Mutational analysis of a nanobody directed against TrpR YerC/YecD

A tryptophan on a helix of the target, met by three side chains from the nanobody's CDR3, is the most distinctive residue of this binding site. The target is TrpR YerC/YecD from the Microgenomates group, and the sequence used may be a single domain of it.

Target sequence: MQVSKRQVNPNLKKQIYQLLYQVLADIRSKKEAKTFLNEVLTEAELEMLAKRLGAAYYLDKGRSYSNIKTNLKLSSATISSVAEQMKKGKGFEIALNKIRAEEWASKWAEKITKGFKGKK

Starting nanobody (VHH) sequence: QVQLVESGGGLVQAGGSLRLSCAASGRTFNISVMGWFRRAPGKEREFVATILWSKGNTFYTDSVKGRFTISRDHAKNTVSLQMNSLRPEDTAVYYCAALDVYFVGGKLQNSTYWGQGTRVTVSA

Predicted structure:
């Protein structure tokens, strides 16, 4: 939530952020991601990350602020911050595109199971 | 961009078992589904089994349910098909398939990749 007011050496700061980005880019499975996030983040840090992503997901689906506030137990200020970042940046869109692709693939797989019969 | 290599085909008596394996290599980051299709002589390619790469959900054509099991191994980028209680009608060339799904500029893109196939022959 809050960035420390005690400043890290700029080169060291760059290095630890680059380590984090590289570790995230190298995670290859949901199990690995779950272990990393649950064991490295505090419960509060993980919950807020998950709630911010959830807010973006439901905003993308067209849910109201009131609905999201009630269901995710987020402030209106937090929901507005997420909505603003969705408009200004690329970070939430990266995540939403992966979710959309997975949802599409799931529906595709179900459709094949239910009705796919090839004819000559 | 994605190469698929199958192995494990062969000749087996009815009631026997075979295990097919398929290794994916190349640009595999966006693979969302892997699976198996088959083509019997004189017939069109038909769906056999798929697995969602991330979630692990499995899907089977009716004629193989209870006999075939699909599984995946994220570390090896492989999908396998355990085929038990084989029947002569399972005789076919079996193809590994991978579905690659991603977005470019907000638009859905997808590509299907195929292996060269491995022959399975089930004798009476």
């Amino acid at each position: 939530m809050q960035v420390s007011k005690r400043q890290v050496n700029p080169n060291l700061k760059k290095q630890i952020y680059q380590l984090l980005y590289q570790v995230l880019a190298d995670i290859r499975s949901k199990k690995e991601a779950k272990t990393f996030l649950n064991e490295v983040l505090t419960e509060a840090e993980l919950e807020m990350l998950a709630k911010r992503l959830g807010a973006a997901y439901y905003l993308d689906k067209g849910r109201s602020y009131s609905n999201i506030k009630t269901n995710l137990k987020l402030s209106s200020a937090t929901i507005s911050s997420v909505a603003e970042q969705m408009k200004k940046g690329k970070g939430f869109e990266i995540a939403l595109n992966k979710i959309r692709a997975e949802e599409w693939a799931s529906k595709w797989a179900e459709k094949i199971t239910k009705g796919f019969k090839g004819k000559k | 961009q994605v190469q698929l290599v199958e192995s494990g085909g062969g000749l087996v008596q009815a009631g026997g078992s075979l295990r097919l394996s398929c290794a994916a290599s190349g640009r595999t980051f966006n693979i969302s589904v892997m699976g198996w299709f088959r083509r019997a002589p004189g017939k069109e390619r038909e769906f056999v089994a798929t697995i969602l790469w991330s979630k692990g959900n499995t899907f089977y054509t009716d004629s193989v349910k209870g006999r075939f099991t699909i599984s995946r191994d994220h570390a090896k980028n492989t999908v396998s098909l355990q085929m038990n209680s084989l029947r002569p009608e399972d005789t076919a060339v079996y193809y590994c398939a991978a579905l690659d799904v991603y977005f470019v500029g907000g638009k859905l893109q997808n590509s299907t990749y195929w292996g060269q196939g491995t022959r399975v022959t089930v004798s009476a």

All structures, and all judgments of whether a mutation strengthens, weakens or preserves binding, are computed rather than measured. Numbering runs sequentially along each chain and follows no antibody scheme. Every mutation is in the binder, and each variant is compared with its parent, the best design up to that point.

The first variant changes S to I at position 54 in CDR2, where serine grazes target E102. Its interface is predicted to bind no differently. Isoleucine only brushes target K30 and E102, so it probably buries little extra surface.

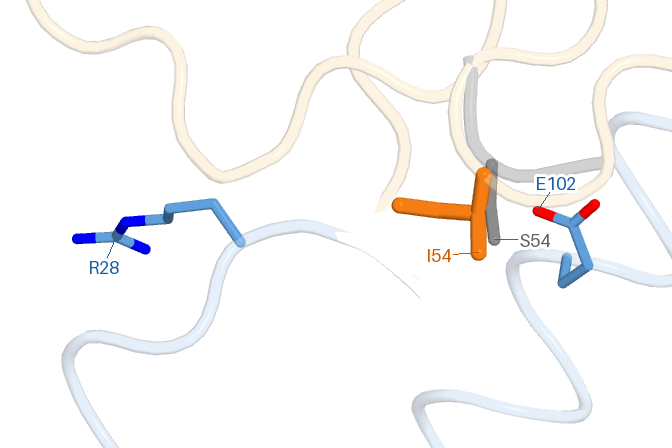
S to I at position 54 with target R28 and E102, showing the old side chain in gray, the new one in orange and target residues in blue. Only one of the repeated predictions is pictured each time, with dashes for its possible hydrogen bonds; the text follows the consensus of the predictions, so the two can differ.

L to S at position 52 replaces a CDR2 leucine that rests against target S106. Predicted engagement of the target wanes. The variant cannot be placed on the target with confidence, but serine plausibly leaves a gap where leucine fits.

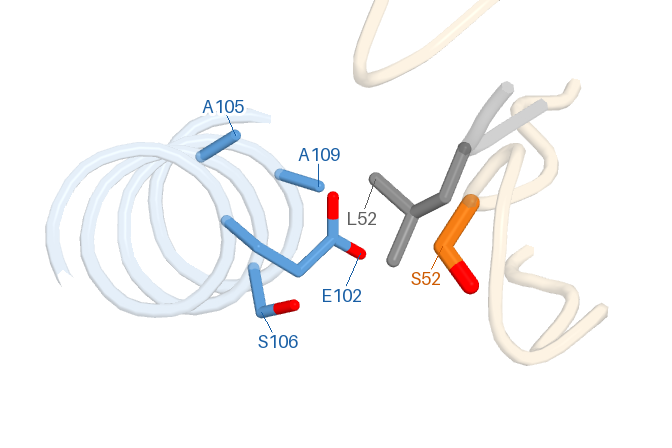
L to S at position 52, with target E102, A105, S106 and A109.

L to F at position 108 alters a CDR3 leucine lying against target W104. By the model's reckoning, this variant is a weaker binder than the parent. No reliable complex emerges; the rigid, larger ring may fit poorly beside the tryptophan.

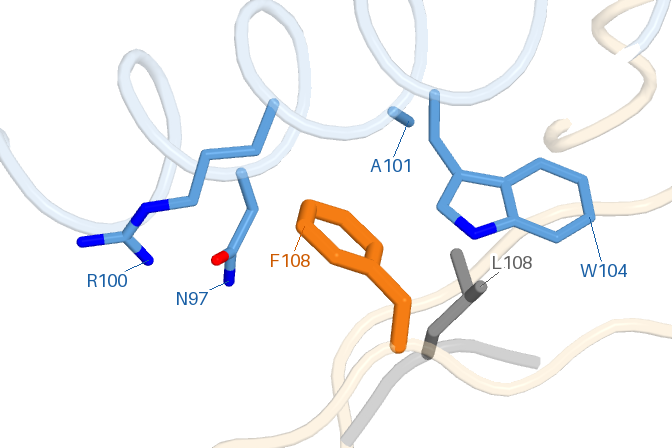
L to F at position 108, with target N97, R100, A101 and W104.

K to R at position 55 exchanges a CDR2 lysine that contacts target E102. The prediction is a neutral change. Arginine keeps both that contact and the positive charge, which may make the two interchangeable.

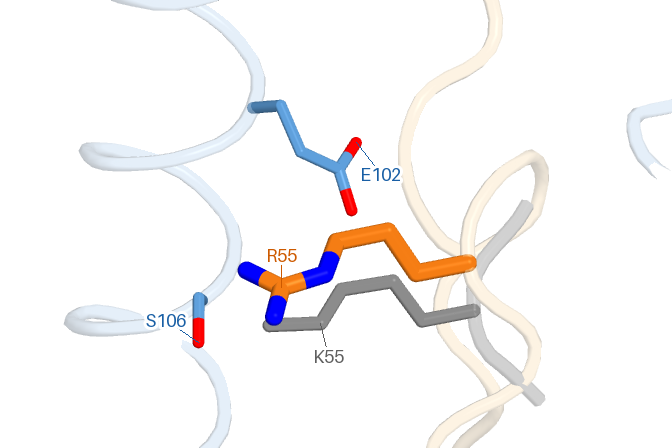
K to R at position 55, with target E102 and S106.

N to S at position 110 shortens a CDR3 side chain that meets target W104. The mutation leaves the binder's modelled hold as it was. Serine still reaches W104, suggesting that the amide is dispensable, and a new contact between binder R45 and target K120 brings no evident gain.

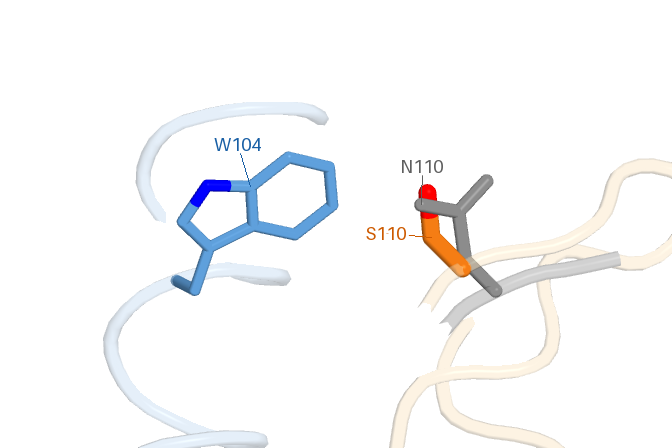
N to S at position 110, with target W104.

L to N at position 99 replaces a CDR3 leucine set against target W108. The mutation is computed to hurt binding. The variant's position on the target is uncertain, but a polar amide is probably a poor substitute for a hydrocarbon next to the indole ring.

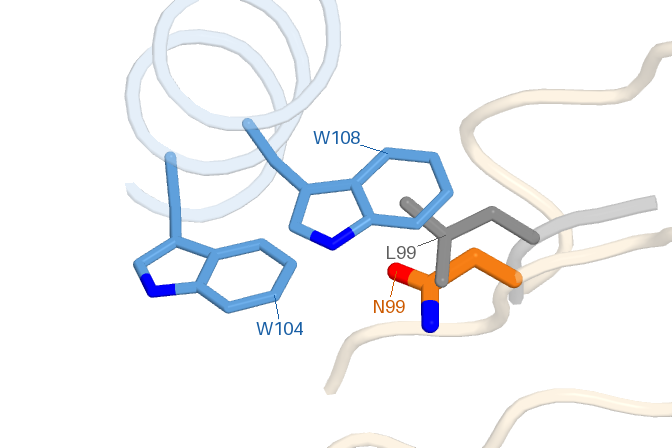
L to N at position 99, with target W104 and W108.

L to N at position 108 makes the same exchange at the leucine adjoining target W104. This interface is predicted to bind worse. The model settles on no dependable arrangement. Since phenylalanine also fares poorly here, the position seems to need leucine's shape as well as its nonpolar character.

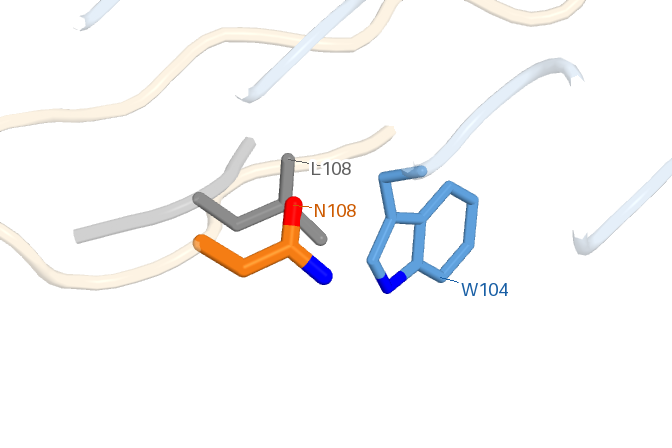
L to N at position 108, with target W104.

L to N at position 52 puts an amide in place of the leucine against target S106. Modelled engagement weakens. There is no trustworthy geometry to inspect, but asparagine is close to leucine in size, so lost hydrophobic surface could explain both this result and that for serine.

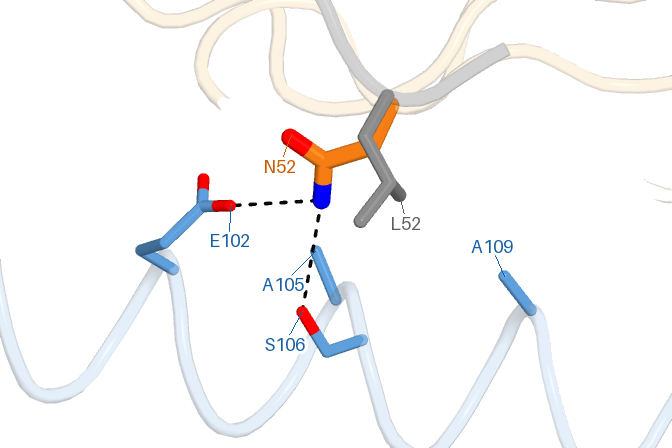
L to N at position 52, with target E102, A105, S106 and A109.

The next variant combines L to T at position 52 with F to I at position 103. The leucine contacts target S106, and the CDR3 phenylalanine lies across target N97, R100 and A101. The model rates the variant a weaker binder than the parent. Its placement is unresolved, and although both smaller side chains could lose packing, their effects cannot be separated.

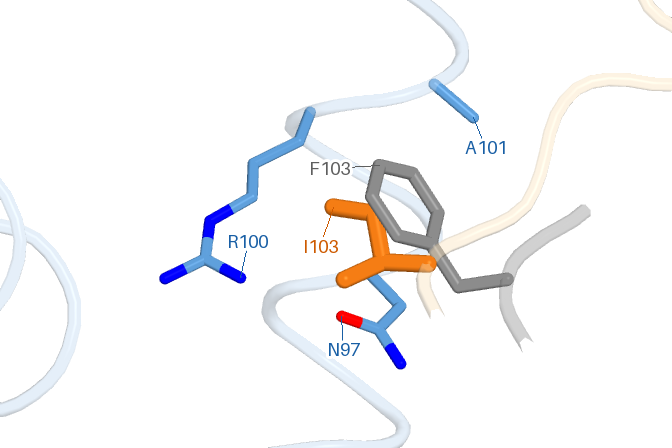
F to I at position 103, with target N97, R100 and A101.

K to G at position 55 removes the side chain that meets target E102. The predicted result is an improvement, and this variant becomes the parent. The glycine backbone forms a hydrogen bond to E102. Glycine may let the loop bend or approach in a way that lysine and arginine do not, despite their complementary charge.

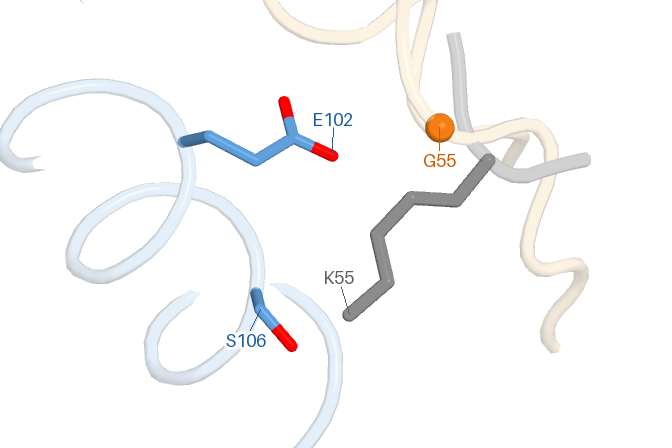
K to G at position 55, with target E102 and S106.

T to L at position 50 is paired with L to W at position 108. The CDR2 threonine skims target A109, and the original leucine sits against target W104. The pair leaves the predicted hold looser than the parent's. Binder L50 reaches target W108, A109 and I112, while the new tryptophan covers target N97, R100, A101 and W104. However, binder F37 loses target F116, and binder F103 loses target R100 and A101. The added bulk appears to displace existing contacts, though neither mutation can be blamed individually.

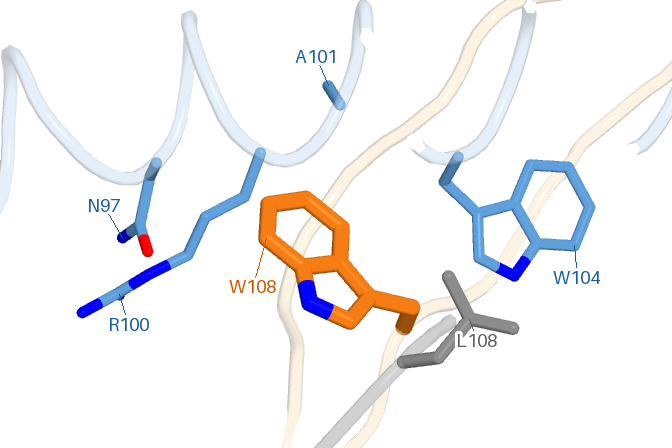
L to W at position 108, with target N97, R100, A101 and W104.

S to R at position 32 lengthens a CDR1 residue in marginal contact with target A105. The mutation is computed to help binding and is carried forward with G55. Arginine lies along target A101 and A105 and forms a salt bridge with target E102. Its aliphatic stem probably suits the small alanines while delivering a positive charge to the neighboring carboxylate.

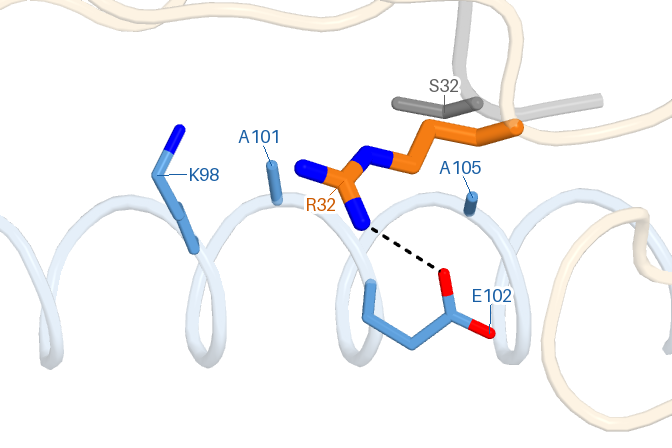
S to R at position 32, with target K98, A101, E102 and A105.

F to N at position 103 removes the ring that spans target N97, R100 and A101. The resulting interface is expected to bind worse. Asparagine makes a hydrogen bond to target N97, and the bond from binder G55 to target E102, not steady in the current parent, reappears. These polar contacts apparently do not repay the loss of broad packing.

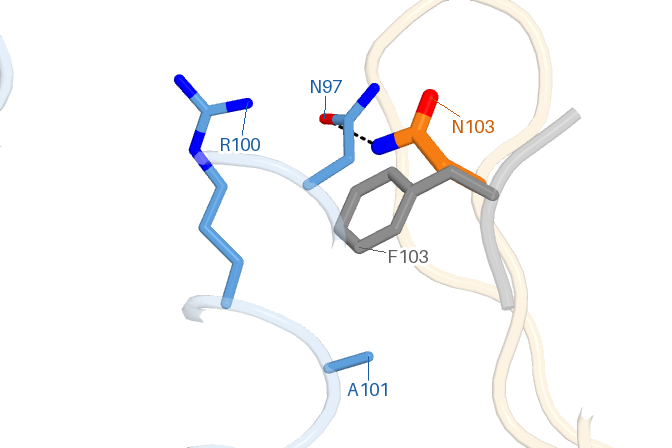
F to N at position 103, with target N97, R100 and A101.

S to I at position 54 is now combined with T to I at position 112. The serine lightly touches target K30 and E102, whereas the CDR3 threonine has no consistent partner on the target. Predicted engagement intensifies, and both mutations join the parent. Binder I54 only grazes target E102, binder I112 settles against target W108, and the G55 backbone bond to target E102 is regained. Nonpolar contact with the tryptophan is a plausible cause, but the earlier neutral result for I54 comes from a different parent, so the gain can be assigned only to the pair.

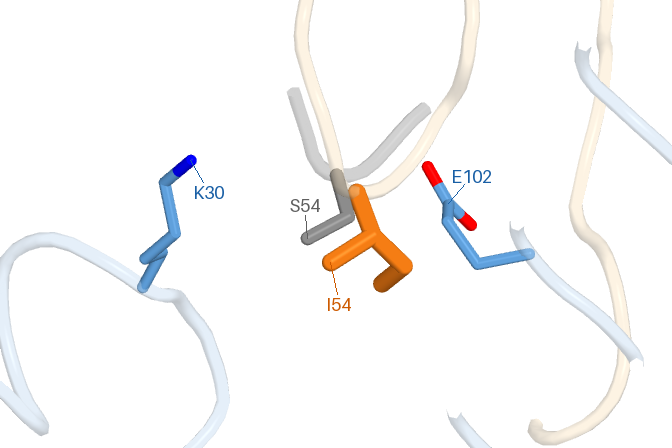
S to I at position 54, with target K30 and E102.

R to W at position 32 replaces the arginine that covers target A101 and A105 and pairs with target E102. By the model's reckoning, the variant is a far weaker binder than the parent. Tryptophan contacts target K98, A101 and E102 but cannot form the salt bridge. The binder also loses the G55 hydrogen bond and the contact of F103 with target A101. New interactions, from binder L52 to target A105 and from binder H74 to the backbone of target R28, do not compensate, suggesting that the polar bonds to E102 matter more than bulk.

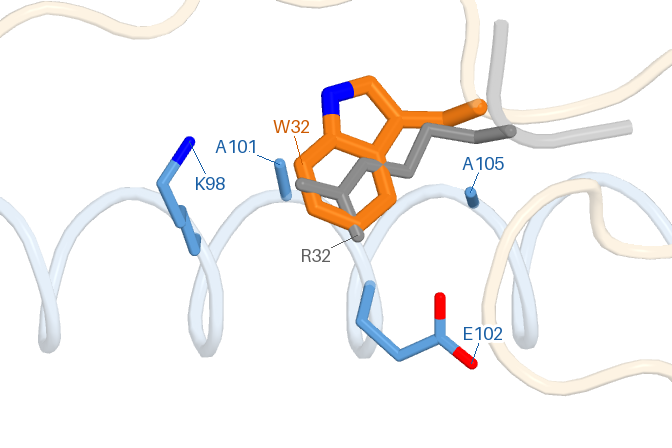
R to W at position 32, with target K98, A101, E102 and A105.

I to E at position 54 introduces a charge where isoleucine brushes target E102. The prediction is a setback. Glutamate contacts target K30, but binder R32 loses target A101 and binder G55 loses its hydrogen bond. Repulsion from target E102 may shift the loop, a problem that uncharged serine and isoleucine would avoid.

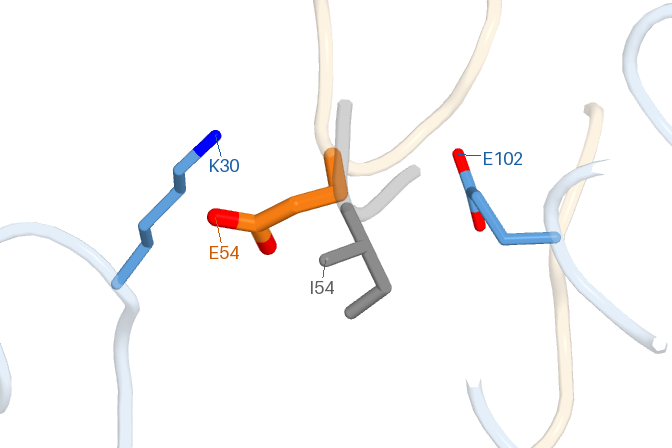
I to E at position 54, with target K30 and E102.

F to Q at position 59 replaces a CDR2 ring resting on target A109 and E110. The modelled hold stays as it was, and the parent is retained. Glutamine meets target T113 instead, perhaps a roughly even trade.

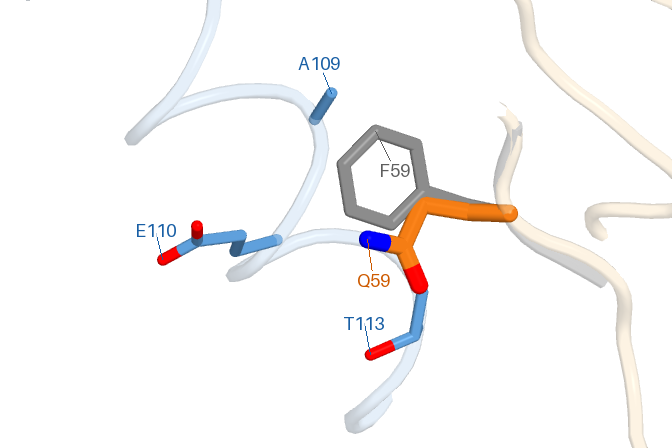
F to Q at position 59, with target A109, E110 and T113.

F to Y at position 103 adds a hydroxyl to the ring over target N97, R100 and A101. The mutation is computed neither to help nor to hurt binding and is not kept. Tyrosine retains the contacts with N97 and R100, though not A101. Set beside the asparagine result, this suggests that the aromatic ring is the useful feature.

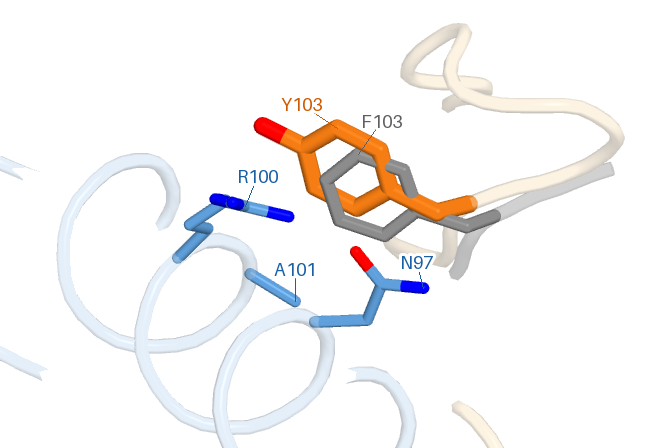
F to Y at position 103, with target N97, R100 and A101.

The best design overall carries S to R at position 32, S to I at position 54, K to G at position 55 and T to I at position 112. It is predicted to bind far better than the starting nanobody, and its interface is modelled with confidence.

Final sequence: QVQLVESGGGLVQAGGSLRLSCAASGRTFNIRVMGWFRRAPGKEREFVATILWIGGNTFYTDSVKGRFTISRDHAKNTVSLQMNSLRPEDTAVYYCAALDVYFVGGKLQNSIYWGQGTRVTVSA

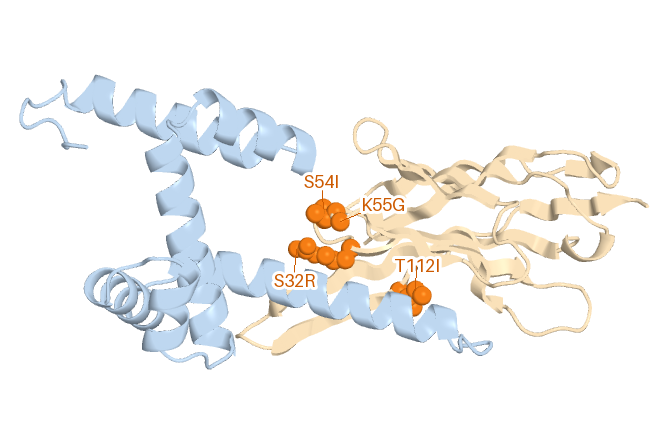
The whole final complex, with the target in pale blue, the binder in pale orange and the side chains that differ from the start as orange spheres.

The predictions favor a binder that covers the target's helical face with well-fitted nonpolar side chains and supplies polar partners for target E102. Binder V101, L108 and N110 surround target W104, while binder V33, L99 and I112 meet target W108. The binder's framework residues F37, F47 and W114, which are not varied here, together cover target I112, T113 and F116. The preferred binder residues are leucine at 52, 99 and 108, an aromatic ring at 103, arginine at 32 for the salt bridge and glycine at 55 for the backbone hydrogen bond, with isoleucines at 54 and 112 favored as a pair. Position 59 tolerates glutamine, and position 110 tolerates serine. The predictions disfavor polar replacements for the leucines, asparagine at 103, aromatic bulk at 108, a negative charge at 54 and, most strongly, tryptophan in place of the arginine at 32.